Substitutions in a minibinder against an ASCH domain protein

The target is an ASCH domain-containing protein from Parachlamydiales.

Target sequence: MATFNIHCDDPWFSYIRQGVKPVEGRKKTHSYKRIQVGDNINFSNGTDSFMAKVTEIREYDTIEQYLEDVTLEKALPGIATLEEALGIYYQWSPKEKISQYGFLGIFIHPV

Starting binder sequence: NEYGKPLFVKPMTAAELKAVIDYFAANPAEDEELAELKKDAILDLKDEYEEMKESGNPDRKVYVHFYEDENGNIFADGVDDPVQ

In silico complex, binder last:
Amino acid sequence: MATFNIHCDDPWFSYIRQGVKPVEGRKKTHSYKRIQVGDNINFSNGTDSFMAKVTEIREYDTIEQYLEDVTLEKALPGIATLEEALGIYYQWSPKEKISQYGFLGIFIHPV
Amino acid sequence: NEYGKPLFVKPMTAAELKAVIDYFAANPAEDEELAELKKDAILDLKDEYEEMKESGNPDRKVYVHFYEDENGNIFADGVDDPVQ
Repeated sequence: MATFNIHCDDPWFSYIRQGVKPVEGRKKTHSYKRIQVGDNINFSNGTDSFMAKVTEIREYDTIEQYLEDVTLEKALPGIATLEEALGIYYQWSPKEKISQYGFLGIFIHPV
Repeated sequence: NEYGKPLFVKPMTAAELKAVIDYFAANPAEDEELAELKKDAILDLKDEYEEMKESGNPDRKVYVHFYEDENGNIFADGVDDPVQ
């Protein structure tokens, strides 16, 4: 059982803490791919933090597949359309990079 | 992580991240296990740096996590974009 640290801005930080956002989506980089079911994540927004337990990890080839599987409401609560959701993710990593690395759906439960 | 205890998290611009990458690449770990972990960590930082450069946003910051290894040396492992 390991503990990982992830920075996450509001409103997503608060949604995870409240259980409204039960899954965090991240490009499958070297550090993130080490996360396993049963591990803990310490989420921080820079001023607050809380611990969550990893309950499930699903892998995807694309963000579109991730969003279809977990639903928009769970991945990005409050975001109305697929187009808007993709815009949020692609501002940080281009589609080509996501396809190259893969994408993780990291299911968590606040403890 | 199992190779270090957490120290702090720092928001960094592309220029600051580049300096971190260059420093740790030039100062490899003495221990072979730590060197392998740090190699993967550096690759993650480099990937993030390239994405920051491509964005064209000089104000973009990422959150870099720093640890102290068992020998008391500081290293970076893990980098988060602020939203996902």

Every structure and every change in binding described here is a computed prediction rather than a measurement.

What does D47F/D77S do to the starting binder? Computed binding goes down sharply, and the start is retained. In the binder's second helix, D47 forms salt bridges with target K27 and K97 and a hydrogen bond with target Y101, whereas phenylalanine only rests against that tyrosine. In the third strand, D77S gives up a salt bridge to target R34. Removing both acids from a basic surface may be the cost.

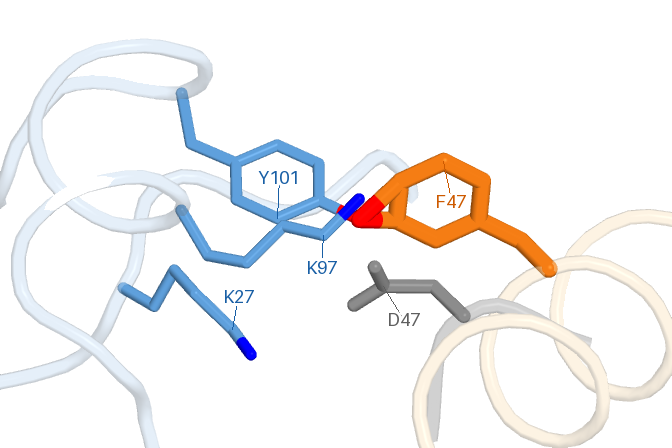
D47F beside target K27, K97 and Y101, with the old side chain gray, the new one orange and target residues blue. Here and below, any dashes link polar atoms that lie close in one sampled model; some don't hold up in repeat predictions, and the text doesn't count them.

How does V79M/P82N fare, in the third strand and the tail beyond it? It scores far below the start and is dropped. Methionine preserves the backbone hydrogen bond to target Y32, but asparagine trades proline's backbone bond with target D9 for one with target R26. The binder shifts and its D47 loses both salt bridges, perhaps because the rigid proline helps set the pose.

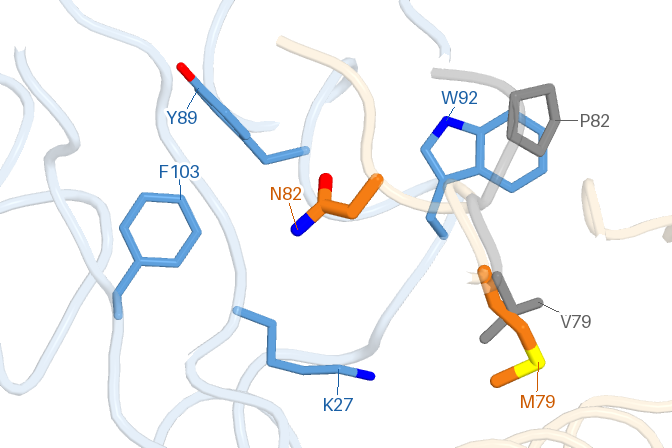
P82N and V79M near target K27, Y89, W92 and F103, with the old binder overlaid on the new pose.

What if two side chains shrink, as in D80S/V83G? The pair is predicted to be deleterious and is not kept. Serine still hydrogen bonds to the target's H7 backbone and Y32, but no longer touches its I6. Glycine makes backbone bonds to target D9 and W12, yet has no side chain to replace valine's packing against target W12 and W92. Binder D47 again loses its salt bridges.

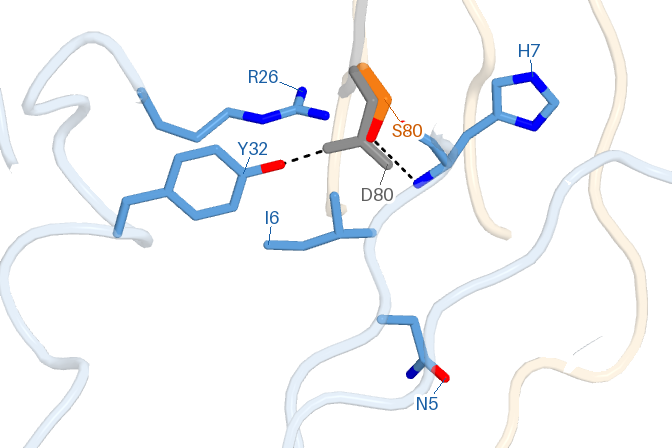
D80S among target N5, I6, H7, R26 and Y32.

And L43T/D44T, in the second helix? This mutant underperforms the start in silico. Binder L43 lies against target H30, while binder D44 hydrogen bonds to the backbone of target H30 and S31. The threonines retain only a contact from position 44 to that histidine. A carboxylate suits the exposed backbone amides where a target helix begins, and threonine is probably a poor replacement.

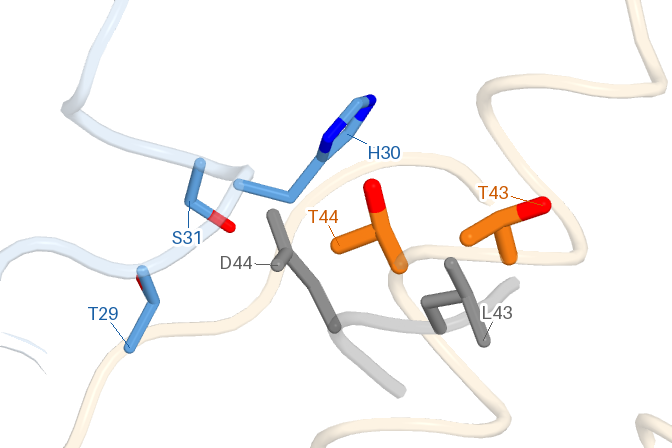
D44T and L43T opposite target T29, H30 and S31.

Where does R60K/D80R/V83L/Q84V land? It scores below the start, which remains the best design so far. In a binder loop, lysine loses arginine's hold on the backbone of target W92. Binder R80 packs against that tryptophan but abandons the hydrogen bonds to target H7 and Y32. In the tail, L83 only grazes the target, and V84's nonpolar contacts with target W12, L76 and Y89 apparently cannot compensate.

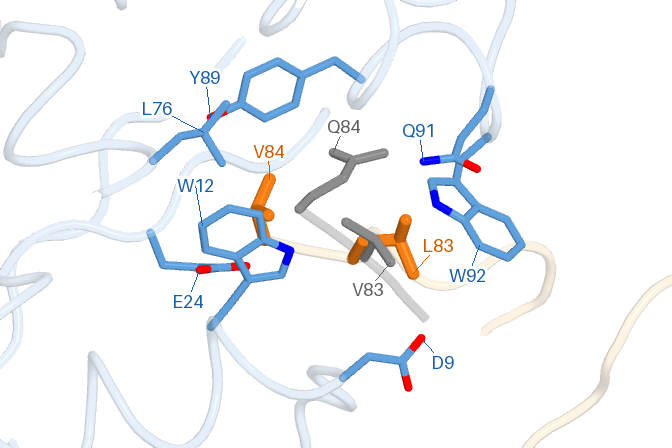
Q84V and V83L with target W12, L76, Y89 and W92.

What comes of putting aliphatic side chains in two loops with R60L/P82I? Computed binding goes down, so neither is adopted. Both original residues touch target W92, and the proline also bonds through its backbone to target D9. Neither replacement finds a lasting partner, and the binder shifts. Hydrophobic side chains presumably offer little unless they have somewhere to settle.

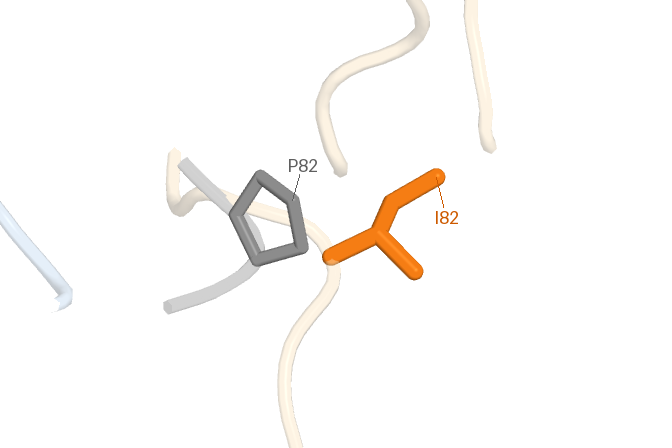
P82I with the old binder overlaid on the new pose and no target residue near enough to draw.

Which way does D47I/D81N move things? Computed binding goes up, and this becomes the best design so far. Isoleucine forfeits aspartate's salt bridges but fits against target T29 and Y101, while binder E48 takes over the pairing with target K27. In the tail, N81 keeps the backbone bond to target R26 and the contact with target W92. The new nonpolar packing may explain the gain, though removing the tail's charge could also matter.

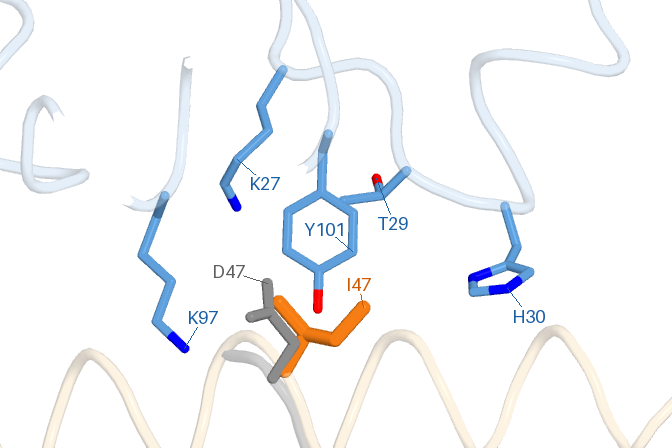
D47I amid target K27, T29, H30, K97 and Y101.

On that background, what does R60K/V83P do? It is computed to be unfavorable and is set aside. Lysine hydrogen bonds to the backbone of target Q91 and W92 but lacks arginine's packing on the tryptophan. Proline touches target I88 and W92, where valine touched target W12. The tail's backbone bonds to target R26 and D9 disappear, suggesting that a second consecutive proline redirects the chain.

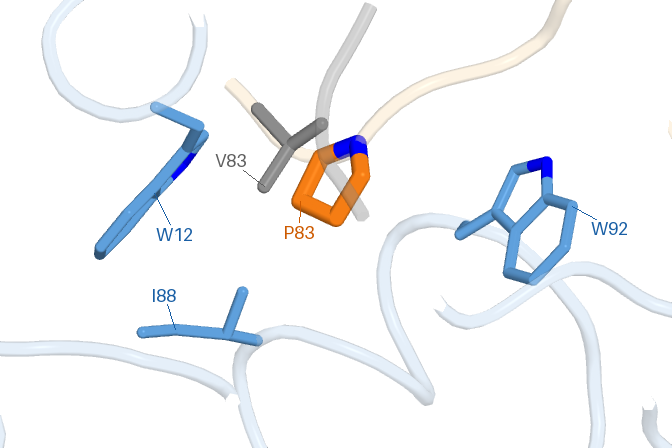
V83P near target W12, I88 and W92.

How about the scattered set P6L/E51Y/Y67H/D80S? It underperforms badly in silico and is discarded. Tyrosine at helix position 51 still lies against target K27, but glutamate's salt bridge to it is gone, as is the hydrogen bond to target S93. Binder H67, in the second strand, loses a hydrogen bond to target N5, and binder S80 loses one to target Y32. Leucine at loop position 6 touches target N5 as proline did. The polar losses plausibly add up.

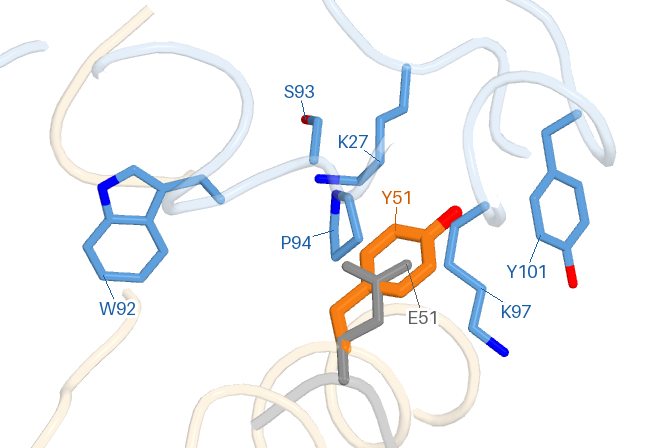
E51Y alongside target K27, S93, P94 and K97.

What happens when helix and strand change together in I47F/E48R/Y63L/H65W? The mutant is predicted to be strongly deleterious and goes no further. No reliable placement of the binder emerges, so new contacts cannot explain the result. Beforehand, binder I47 touches target T29 and Y101, and binder Y63 and H65 cover target N5, I6 and H7. E48R also reverses a charge paired with target K27, which could cause repulsion.

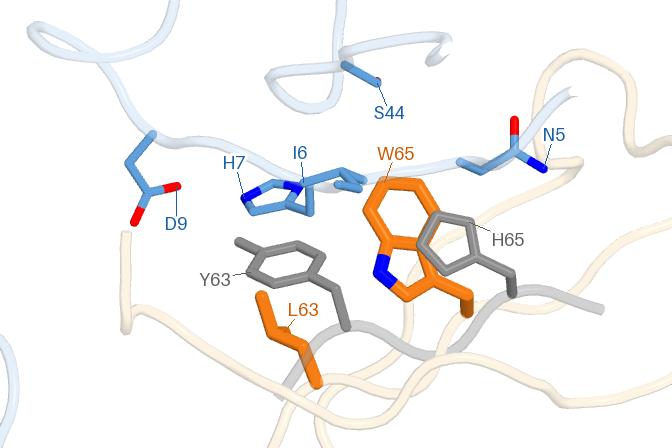
H65W and Y63L with target N5, I6, H7, D9 and S44.

What is the effect of H65L/P82W? Computed binding goes down steeply, and D47I/D81N remains the best design so far. Leucine maintains histidine's contact with target N5 but not with target I6. Tryptophan reaches target Y89 and W92 at the expense of proline's backbone bond to target D9. Its bulk may disturb the tail more than the aromatic contacts repay.

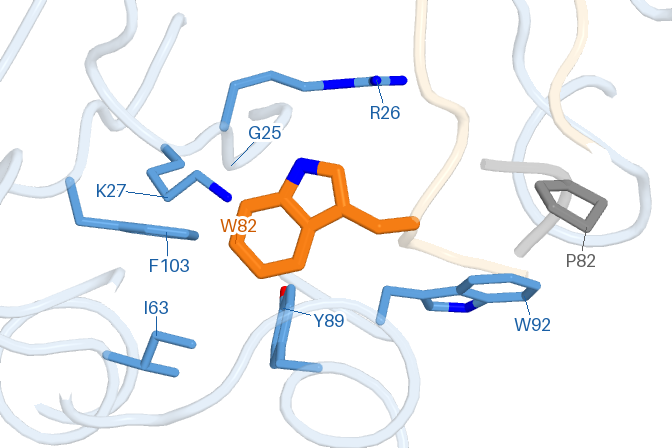
P82W near target R26, Y89, W92 and F103, with the old binder overlaid on the new pose.

How does A41T/D80S/V83A/Q84S compare? It outperforms the best design so far in silico, and all four substitutions are carried forward. Where glutamine simply leaned on target R26, binder S84 sits against target W12 and makes backbone hydrogen bonds with target K21, G25 and Y89. Binder A83 exchanges valine's contact with target W12 for one with target W92 and a backbone bond to target R26. Binder S80 holds on to target H7, and T41 in the helix only brushes target S31. Small side chains seem to let the tail's backbone approach closely, although no substitution is isolated.

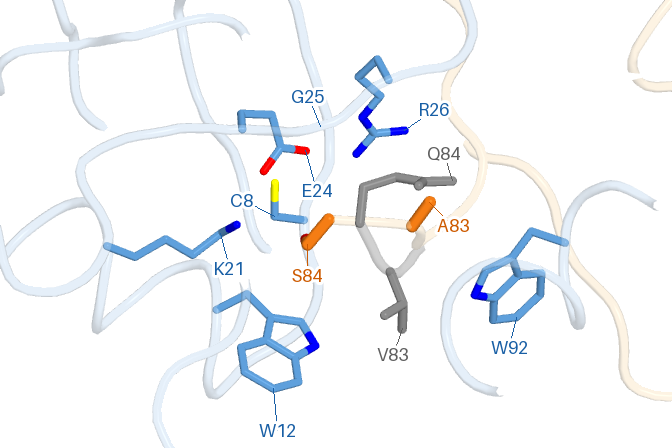
Q84S and V83A among target W12, K21, G25, R26 and W92.

From there, what does Y63L/A83M bring? It scores far below its parent and is rejected. Leucine in the second strand still touches target H7, though without an aromatic ring. Methionine stays against target W92 but loses alanine's backbone bond to target R26. The third strand also loses backbone bonds to target N5 and Y32, so the disturbance appears to spread.

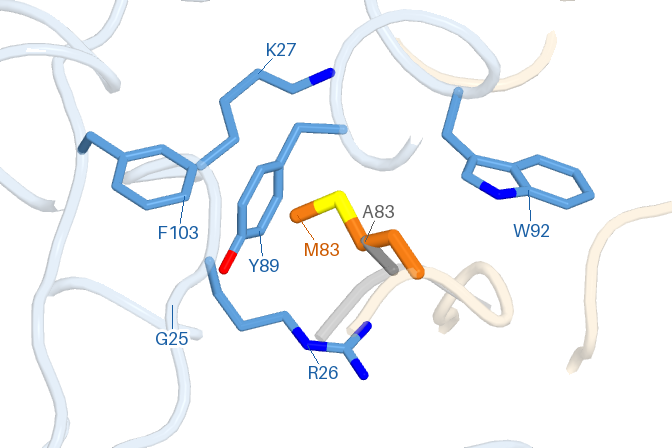
A83M surrounded by target G25, R26, K27, Y89, W92 and F103.

What should we expect of A14P/I47D/E54K/N81P? The set is computed to be highly unfavorable, and none of it stays. Aspartate at binder position 47 hydrogen bonds to target Y101, without isoleucine's packing or its own earlier salt bridges. Binder P81 loses asparagine's hydrogen bonds to target R26. Position 54 hardly reaches target K97 with either charge, and position 14 lies off the interface, although proline could affect the binder's first helix.

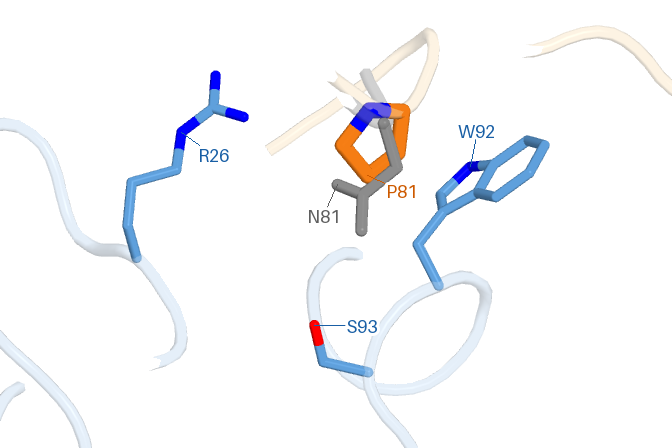
N81P next to target R26, W92 and S93.

And Y63Q/A83V? Computed binding goes down a long way, leaving the best design so far unchanged. Glutamine remains against target H7. Valine touches target I88, Y89 and W92, but alanine's backbone bond to target R26 is lost and binder S84 leaves target W12. Either the larger residue in the tail or the missing tyrosine ring could be responsible.

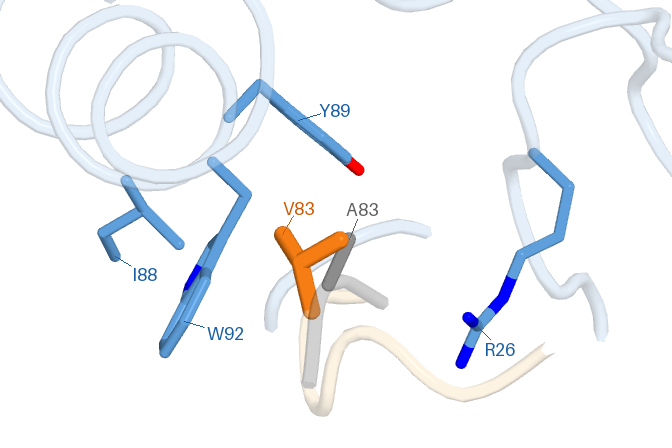
A83V facing target R26, I88, Y89 and W92.

What does Y63E/S84Y yield? It too underperforms by a wide margin in silico and is dropped. Glutamate adds a hydrogen bond to target H7. The terminal tyrosine lies against target G25, Y89 and W92, but makes none of serine's backbone bonds, probably because the ring holds the chain away. As binder Y63 changes too, the cost cannot be divided.

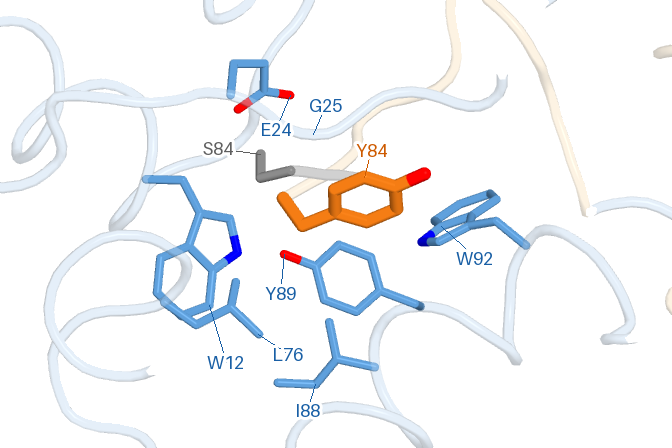
S84Y with target W12, G25, Y89 and W92.

What about P11A/D77L, in the first and third strands? The pair is predicted to be beneficial, and both are kept. Binder position 11 has no stable contact before or after, and leucine only skims target N5, to which aspartate had hydrogen bonded. Elsewhere, binder Y67 regains its bond to target N5 and binder E36 pairs with target R34. Contacts at the substituted positions do not explain the gain.

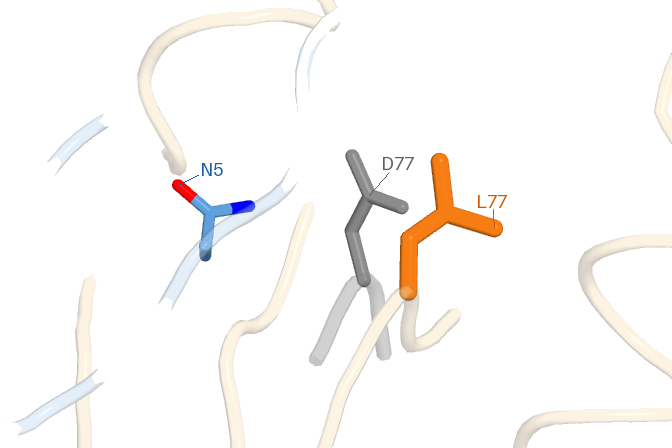
D77L beside target N5.

The best design overall carries P11A/A41T/D47I/D77L/D80S/D81N/V83A/Q84S, and its computed binding is far above that of the start.

Final binder sequence: NEYGKPLFVKAMTAAELKAVIDYFAANPAEDEELAELKKDTILDLKIEYEEMKESGNPDRKVYVHFYEDENGNIFALGVSNPAS

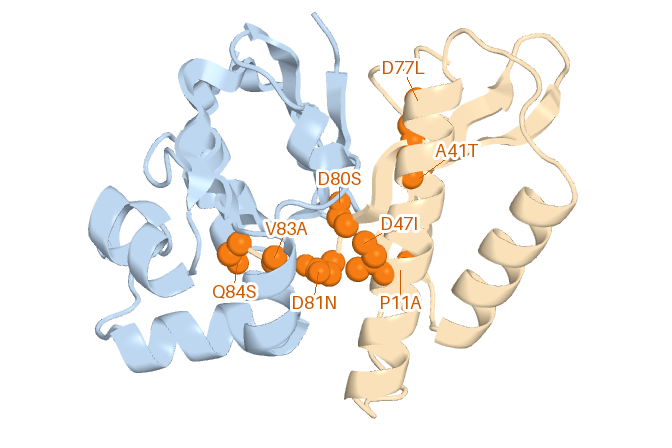
The final complex, with the target pale blue, the binder pale orange and side chains that differ from the start as orange spheres.

What, then, does this target want? Along the binder's second helix, the predictions favor acids interspersed with nonpolar side chains. Binder E36 and D40 pair with target R34, binder D44 bonds to target H30 and S31, and binder E51 engages target K27 and S93. Between them, the binder's L43 rests on target H30 and its I47 on target T29 and Y101. In the strands, the favored design keeps Y63, H65 and Y67 over target H7 and N5, with a small hydrogen-bonding residue at position 80. Its R60 and P82 both meet target W92.

At the tail, the predictions favor asparagine at 81 and small residues at 83 and 84, which appear to free the backbone to bond with target R26, K21 and Y89. They disfavor mutants with bulky residues at those last two positions, extra prolines at 81 or 83, phenylalanine at 47, or replacements for binder D44, E51, R60, Y63, H65 or P82. Because every mutant combines substitutions, each preference for a single position remains an inference.